The target is a stress-response A/B barrel domain-containing protein from Actinomycetes, or possibly one domain of it: MTVHMGMLTLVETSTLADRESIRDGLEALVGVVPGLEKADVHFDLGLKDGNAALVFAMTFDSEESWRGYGAHPAHVAVIQERIAPVLASKSFVQIDGPLA

The starting binder is a 125-residue nanobody: QVQLVESGGGVVQTGDSLMLSCTVSGHTSFIDKIGWFRQTPRKQREFVAAINVRSGSTIYGNSVKGRFTVSRDNAKNMVYLRMNSLKPEDTAVYFCAVLTVLAEDPRDARDYVYWGQGTQVTVSS

Modelled complex:
């Protein structure tokens, strides 16, 4: 299994509703994107200034399924409609899964 | 919805220059870069160049560095590829495509979306 994990930093004007929209969009990809088995999305607690706004872990059944994810039309729609309008920066890693 | 259309291809001689255009239409706020790739029969698409649509920063493939220049006109929603000192090995179909704000590798064709139909460039000896 391959886990694609990321942290998104959002613009200062972003709201809780923006984070919820991103979470809902990423979770809805399960069962749509081939080989995507699980989407875990969590919001930062706000305990320290400068933290990313949210973290996600997208669990794929294989590295090949992950390679098809980036350009998948459903994923691109989430980027275009929910993420790009509020995105400031990002950081990603791919690791062996599952995470438990 | 985004659509990309390439134009400006043709038949030229070794040493000539040619400029390709990529017209970008539709919703563009999710775009980080516009990239140019080229393909010959029996080969995978080769990265040629990319430009960041906000900063104007550019990246070039090793085989074209110093000969090709990518540029943009955001008012017209156009990206250009100026190809100088053309060689027969530059003969290919040239495509433009979108790299989203979440994509990781500007040189990897698998990270690009909304590919144009391509324009043929043929460089004669």
């Amino acid at each position: 299994m391959t886990v694609h994990m990321g942290m998104l930093t959002l613009v200062e004007t972003s709201t809780l509703a923006d984070r919820e929209s991103i979470r809902d969009g990423l979770e809805a990809l399960v069962g749509v994107v081939p080989g995507l088995e699980k989407a875990d999305v969590h919001f930062d607690l706000g305990l320290k200034d400068g933290n990313a706004a949210l973290v996600f872990a997208m669990t794929f059944d294989s590295e090949e399924s992950w390679r098809g994810y980036g350009a998948h039309p459903a994923h691109v729609a989430v980027i275009q409609e929910r993420i790009a309008p509020v995105l400031a920066s990002k950081s990603f890693v791919q690791i062996d899964g599952p995470l438990a | 919805q985004v659509q990309l259309v390439e134009s400006g291809g043709g038949v030229v001689q070794t040493g000539d220059s040619l400029m390709l255009s990529c017209t970008v239409s539709g919703h563009t706020s999710f775009i980080d870069k516009i990239g140019w790739f080229r393909q010959t029969p029996r080969k995978q698409r080769e990265f040629v160049a990319a430009i960041n649509v906000r900063s104007g920063s550019t990246i070039y493939g090793n085989s074209v560095k110093g000969r090709f220049t990518v540029s943009r006109d955001n008012a017209k929603n156009m990206v250009y590829l100026r190809m100088n000192s053309l060689k027969p090995e530059d003969t290919a179909v040239y495509f433009c495509a979108v790299l989203t704000v979440l994509a990781e590798d500007p040189r990897d064709a698998r990270d690009y979306v909304y590919w144009g139909q391509g324009t043929q460039v043929t460089v004669s000896s």

The site spans target helices and strands, and the nanobody reaches it mainly through CDR3. Binder residues 100 to 104 lie against the target's Ile79, Ile83, Ala84, Leu87, Lys90, Phe92 and Gln94, while CDR1 meets its Gln80. Numbering is sequential along each chain, with no antibody scheme applied.

All structures and binding effects here come from prediction, not measurement. Each mutant is compared with the parent, the best design so far. Substituted residues are always the binder's, and the partners they touch are the target's.

Val101 in CDR3 rests on the target's Ala84 and Leu87, and its backbone hydrogen-bonds to Lys90. Would p.Val101Pro be expected to raise or lower binding?

Result: Lower it sharply, most likely. No reliable pose emerges. Proline restricts the backbone and lacks an amide hydrogen, which may disrupt the pairing with Lys90.

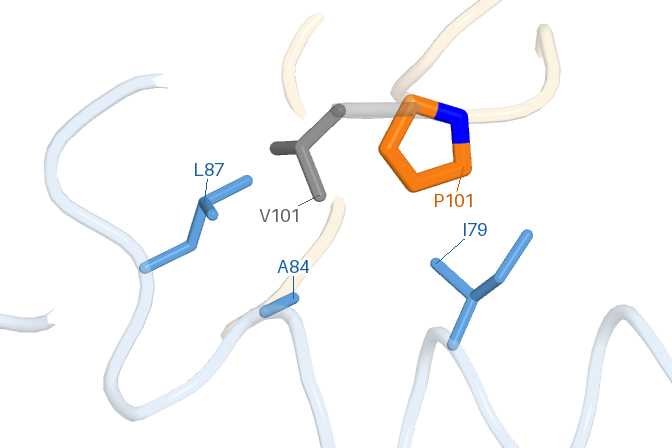
The p.Val101Pro substitution near Ile79, Ala84 and Leu87, with the old side chain gray, the new one orange and target residues blue. Only one of the repeated predictions is pictured each time, with dashes for its possible hydrogen bonds; the description keeps to bonds found in a majority of the models.

Asp32 in CDR1 has no lasting partner, while Leu102 in CDR3 touches Ile79, Ile83, Leu87, Lys90 and Phe92. Do p.Asp32Glu and p.Leu102Met bring about stronger binding?

Result: Yes, stronger binding is predicted, and this mutant becomes the parent. Glu32 forms a salt bridge with Lys90, and Met102 trades Leu87 and Lys90 for Leu8 and Phe56. The binder's Glu104 also gains His4, and its Asp108 pairs with Arg67. Longer reach plausibly helps at both positions, though their shares cannot be separated.

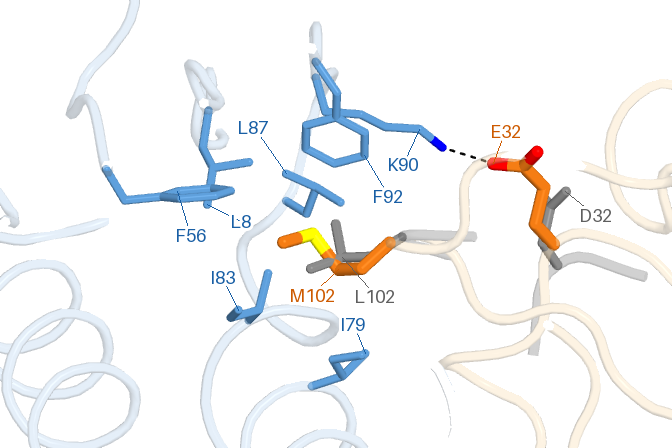
The p.Leu102Met and p.Asp32Glu substitutions with target Leu8, Phe56, Ile79, Lys90 and Phe92.

Thr100 in CDR3 sits against Ile79. With p.Thr100Asn, is binding tightened or loosened?

Result: Greatly loosened, by the look of the prediction, which finds no dependable pose. Asparagine lacks threonine's methyl group and β-branch, so it probably fits poorly against isoleucine.

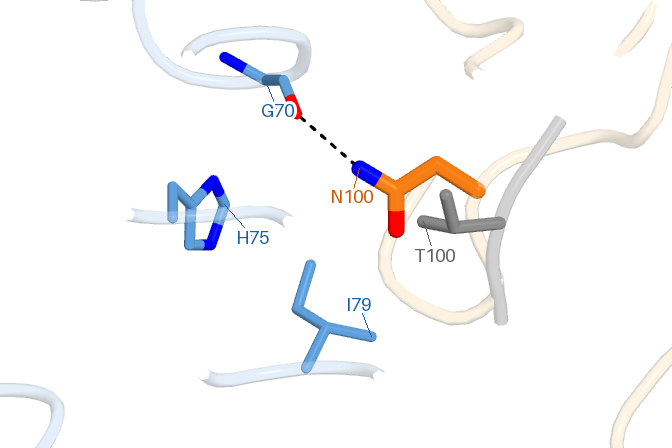
The p.Thr100Asn substitution near target Gly70, His75 and Ile79.

Glu104 in CDR3 touches His4 and Phe92 and hydrogen-bonds to Gln94. Should p.Glu104Gln raise or lower binding?

Result: Raise it, the prediction says, and the substitution is kept. Gln104 gives up His4 but retains Phe92 and the hydrogen bond. A neutral amide may be easier than a charge to tuck beside an aromatic ring.

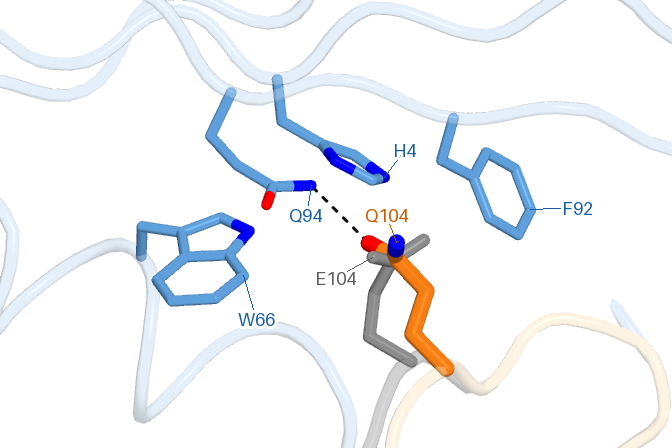
The p.Glu104Gln substitution among target His4, Trp66, Phe92 and Gln94.

In CDR1, Ser29 grazes Ala84 and Phe30 leans on Gln80. Do p.Ser29Asn and p.Phe30Ile strengthen binding?

Result: No; predicted binding roughly matches the parent, which stays. Asn29 only brushes Ala84 and Pro85, Ile30 touches Ile79 and Gln80, and the binder's Gln1 gains a backbone hydrogen bond to Gln80. The additions may merely offset the lost ring.

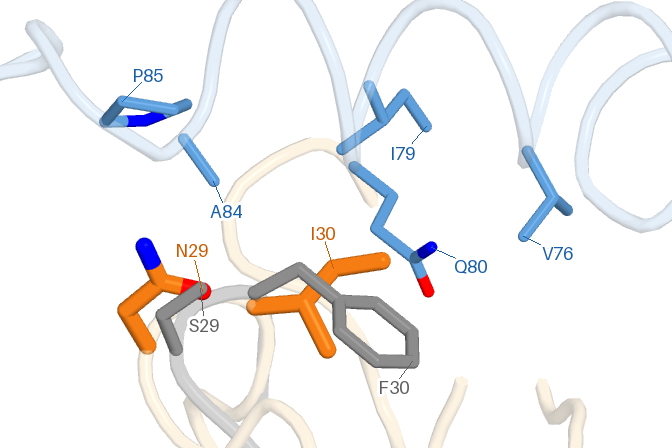
The p.Phe30Ile and p.Ser29Asn substitutions near target Ile79, Gln80, Ala84 and Pro85.

Gln104 engages Phe92 and Gln94, while Arg110 in CDR3 lies against the like-charged Arg67. With p.Gln104Glu and p.Arg110Tyr, does binding tighten or loosen?

Result: It loosens in the model. Glu104 keeps Phe92 without the hydrogen bond, and Tyr110 hardly reaches Arg67. Undoing the earlier gain at 104 could account for this, so the effect of tyrosine is uncertain.

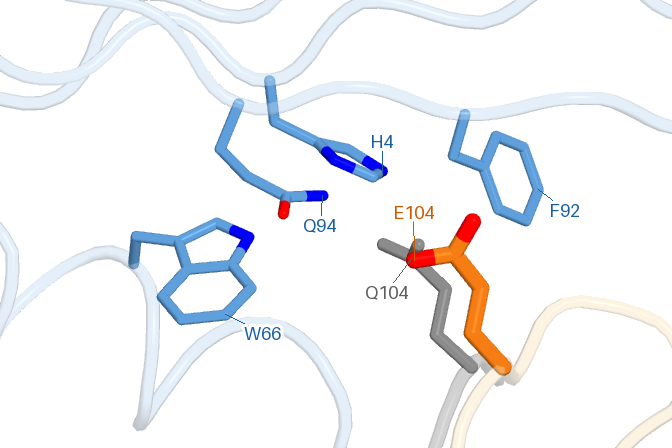
The p.Gln104Glu substitution with target His4, Trp66, Phe92 and Gln94.

Return to Val101, on Ala84 and Leu87 and bonded to Lys90. Would p.Val101Phe be expected to raise or lower binding?

Result: Lower it greatly, most likely. The ring adds Ile79 and Ile83, but the backbone hydrogen bond disappears. Met102 loses Leu8 and Ile83, and Gln104 moves from Phe92 to Trp66. The bulk seems to unseat its neighbours in the loop.

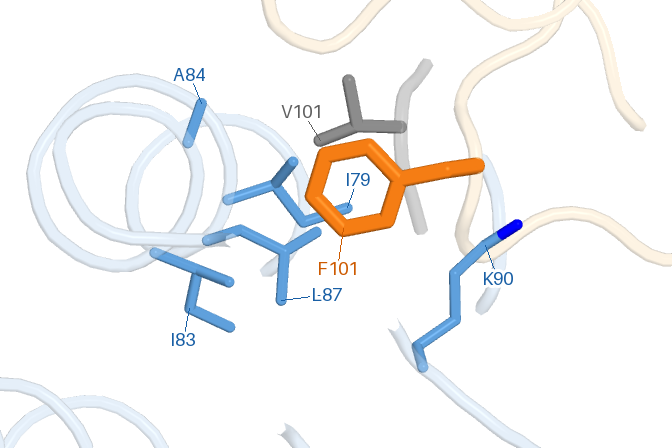
The p.Val101Phe substitution among target Ile79, Ile83, Ala84, Leu87 and Lys90.

In CDR3, Arg107 has no steady partner and Tyr114 rests on Val76. Do p.Arg107Glu and p.Tyr114Phe bring about stronger binding?

Result: Yes, the computed binding is stronger, and both are carried forward. Phe114 touches Gln80 as well as Val76, while Glu107 still has no partner. The ring may settle better without its hydroxyl, or the charge reversal may act indirectly.

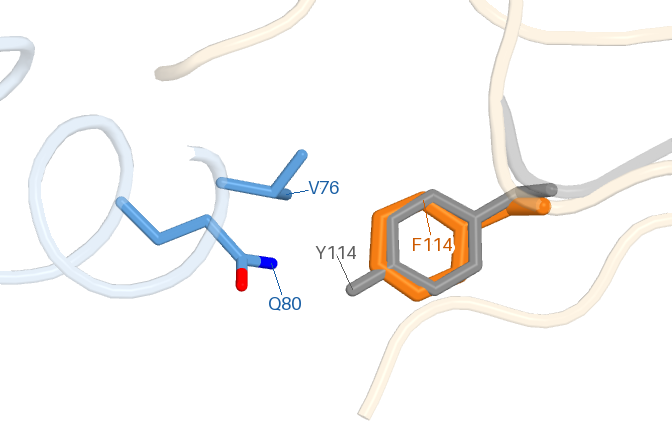
The p.Tyr114Phe substitution beside target Val76 and Gln80.

Tyr112 in CDR3 only skims Ala71. With p.Tyr112Leu, is binding tightened or loosened?

Result: Seemingly neither, in the prediction, so the parent stands. Leucine skims Ala71 too, suggesting that this position contributes little directly.

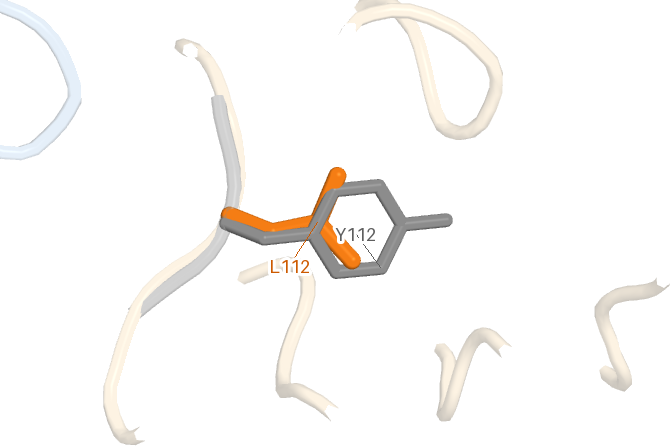
The p.Tyr112Leu substitution, with no target residue near enough to draw.

Phe30 lies on Gln80, and Val113 in CDR3 on Ala71. Should p.Phe30Arg and p.Val113Ser raise or lower binding?

Result: Lower it steeply, as predicted, with no trustworthy pose. Two nonpolar contacts give way to polar side chains at once, and either change could be responsible.

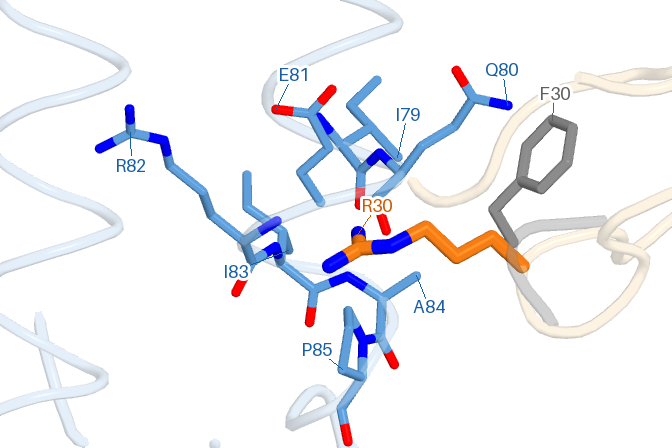
The p.Phe30Arg substitution laid onto the parent's pose, near target Ile79, Gln80, Arg82 and Ala84.

Phe30 meets Gln80, and in the present parent Arg110 forms a salt bridge with Glu64 while lying against Arg67. Do p.Phe30Tyr and p.Arg110Thr strengthen binding?

Result: No, modelled binding weakens. Tyr30 keeps Gln80, though the binder's Phe114 loses it, and Thr110 scarcely reaches Arg67. The missing salt bridge is a plausible cost, but tyrosine may share the blame.

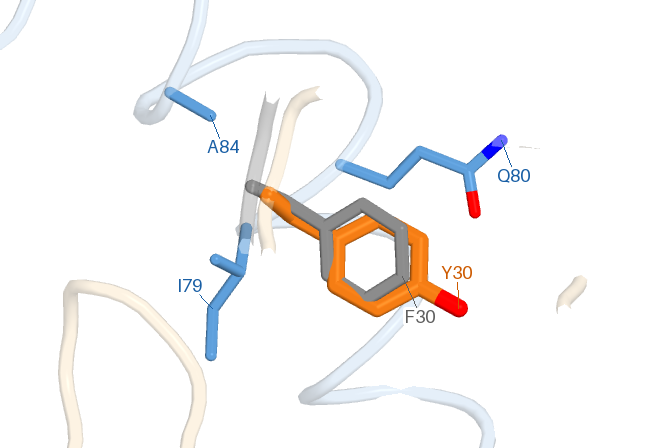
The p.Phe30Tyr substitution near target Ile79, Gln80 and Ala84.

Asp108 in CDR3 forms a salt bridge with Arg67. With p.Asp108Glu, does binding tighten or loosen?

Result: Neither, as far as the model shows, and Asp108 stays. Glu108 finds no steady partner, but the binder's Arg110 also loses its like-charge approach to Arg67. The two effects may cancel.

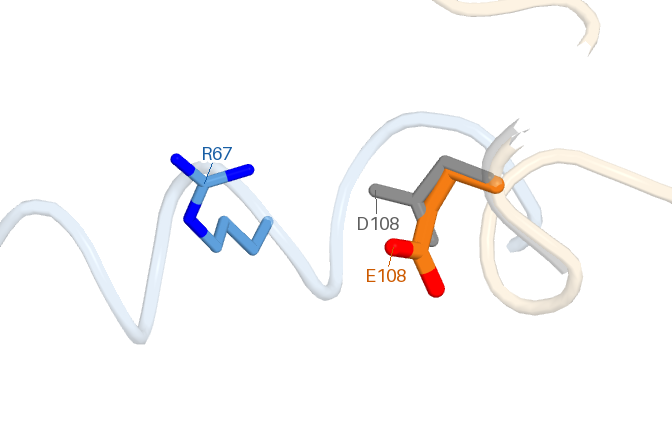
The p.Asp108Glu substitution beside target Arg67.

Glu32 pairs with Lys90, and Gln104 touches Phe92 and bonds to Gln94. Would p.Glu32Ala and p.Gln104Leu be expected to raise or lower binding?

Result: Lower it, most likely. Ala32 makes no lasting contact, and Leu104 touches Trp66 and Phe92 but cannot hydrogen-bond through its side chain. The added nonpolar contact apparently fails to repay two lost polar links.

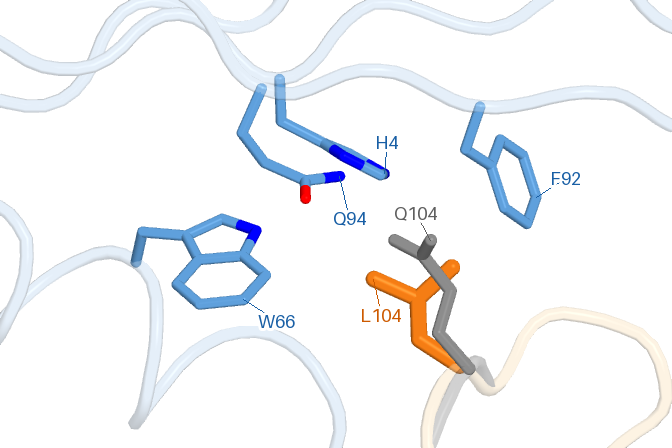
The p.Gln104Leu substitution among target His4, Trp66, Phe92 and Gln94.

Take Gln104 again, on Phe92 and Gln94, together with Arg110, on Glu64 and Arg67. Do p.Gln104Met and p.Arg110His bring about stronger binding?

Result: No, weaker binding is predicted. Met104 touches both of glutamine's partners without the hydrogen bond, and His110 merely grazes Arg67 and Ala71. Losing that bond, the Glu64 salt bridge or both probably explains the drop.

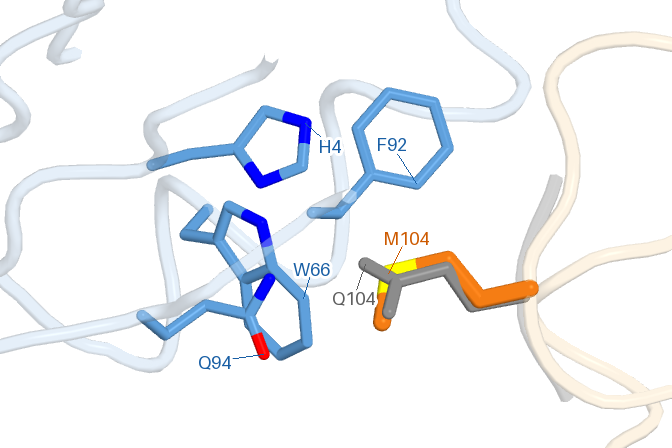
The p.Gln104Met substitution with target His4, Trp66, Phe92 and Gln94.

Val101 contacts Ala84, Leu87 and Lys90, while Met102 fills the pocket of Leu8, Phe56, Ile79, Ile83 and Phe92. With p.Val101Ile and p.Met102Trp, is binding tightened or loosened?

Result: Much loosened, by the look of the model. Ile101 adds Ile79, and Trp102 keeps the pocket contacts while hydrogen-bonding to His4 and His75. Yet Thr100 loses Ile79, and Gln104 leaves Phe92 and Gln94 for Trp66. The larger pair probably crowds out the flanking residues.

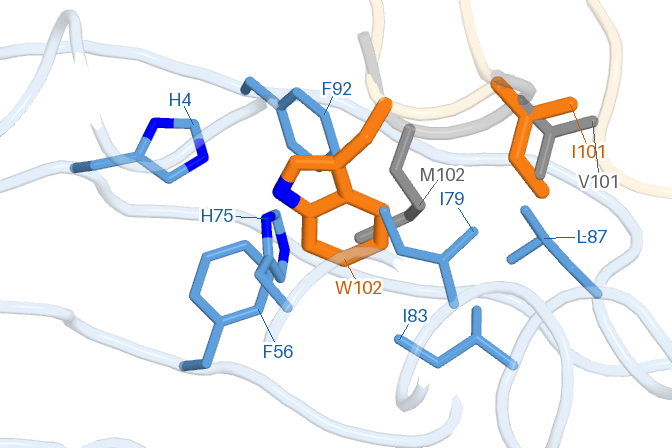
The p.Met102Trp and p.Val101Ile substitutions among target His4, Phe56, His75, Ile79 and Phe92.

Thr100 has one partner, Ile79. Should p.Thr100Trp raise or lower binding?

Result: Lower it greatly, the prediction says. Trp100 adds Leu87, Lys90 and Phe92, but the whole pose shifts. Phe30 moves from Gln80 to Leu87, the Glu32 salt bridge breaks and Val101 leaves Ala84. There seems to be no room for an indole in the parent's arrangement.

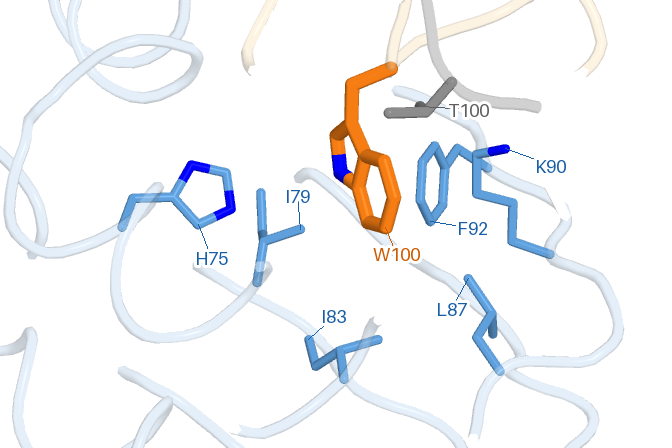
The p.Thr100Trp substitution, with the old binder laid onto the new pose, near target Ile79, Leu87, Lys90 and Phe92.

Phe30 and Phe114 both touch Gln80, and Phe114 also covers Val76. Do p.Phe30Val and p.Phe114Trp strengthen binding?

Result: No, computed binding weakens. Val30 touches Ile79 and Gln80, while Trp114 keeps only Val76. The binder's Gln1, His27 and Val113 gain contacts, but Thr100 loses Ile79. The altered sizes may disturb the fit along this helix.

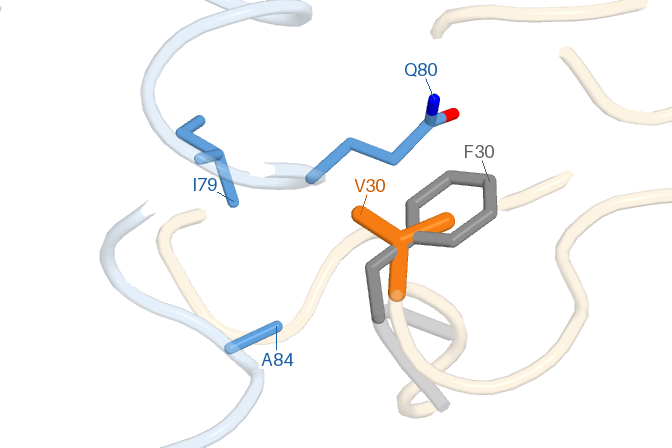
The p.Phe30Val substitution near target Ile79, Gln80 and Ala84.

Ser29 brushes Ala84, next to Phe30 on Gln80. With p.Ser29Phe and p.Phe30Tyr, does binding tighten or loosen?

Result: It loosens in the prediction. Phe29 lies against Gln80, Ala84 and Pro85, and Tyr30 adds a hydrogen bond to Gln80. These contacts do not explain the decline.

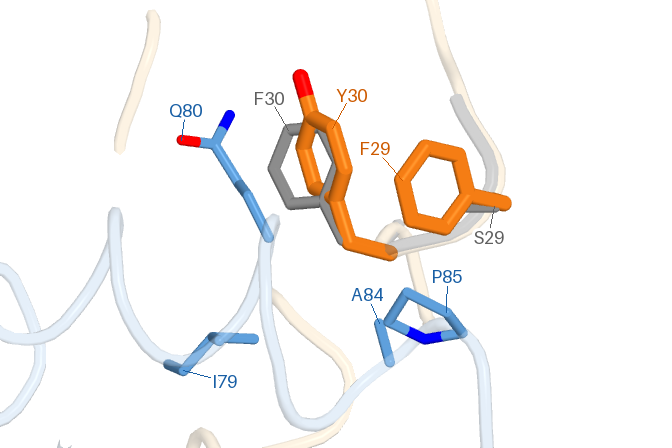
The p.Phe30Tyr and p.Ser29Phe substitutions near target Ile79, Gln80, Ala84 and Pro85.

Val101 holds Ala84, Leu87 and Lys90, and Phe114 spans Val76 and Gln80. Would p.Val101Asn and p.Phe114Tyr be expected to raise or lower binding?

Result: Lower it sharply, most likely. Asn101 retains valine's contacts, Tyr114 keeps Val76 and hydrogen-bonds to Gln80, and Met102 gains Leu87, but Thr100 loses Ile79. Since earlier parents carried Tyr114, the likelier cause is a polar amide on a nonpolar patch at 101.

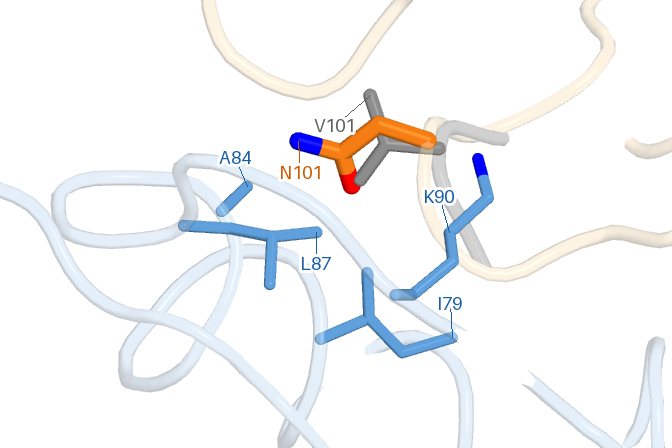
The p.Val101Asn substitution among target Ile79, Ala84, Leu87 and Lys90.

The best design carries p.Asp32Glu, p.Leu102Met, p.Glu104Gln, p.Arg107Glu and p.Tyr114Phe. It has a confidently modelled interface and is predicted to bind far better than the start: QVQLVESGGGVVQTGDSLMLSCTVSGHTSFIEKIGWFRQTPRKQREFVAAINVRSGSTIYGNSVKGRFTVSRDNAKNMVYLRMNSLKPEDTAVYFCAVLTVMAQDPEDARDYVFWGQGTQVTVSS

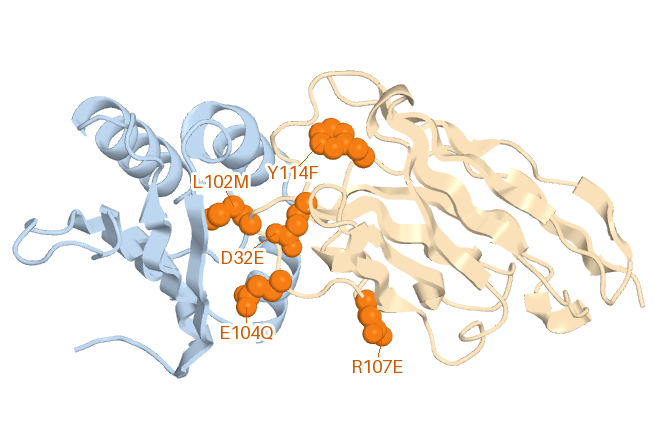
The final complex, with the target pale blue, the binder pale orange and side chains that differ from the start as orange spheres.

What, then, does this target want? The predictions favor a closely fitted CDR3 core. That means small, β-branched Thr100 on the target's Ile79, and Val101 on Ala84 and Leu87 with its backbone bonded to Lys90. Flexible, nonpolar Met102 suits the pocket lined by Leu8, Phe56, Ile79, Ile83 and Phe92, and neutral Gln104 suits Phe92 and Gln94.

Around that core, they favor keeping the binder's Phe30 and Phe114 against the target's Gln80, Val113 on Ala71, Glu32 paired with Lys90 and Arg110 paired with Glu64. These preferences are less certain, because those positions change only alongside others. Positions 108 and 112 each tolerate the one substitution tried.

The predictions argue against extra bulk at 100 to 102, asparagine at 100 or 101, proline at 101, and giving up the polar links for nonpolar contact. A larger side chain often touches more of this target while displacing the neighbours that appear to hold the complex together.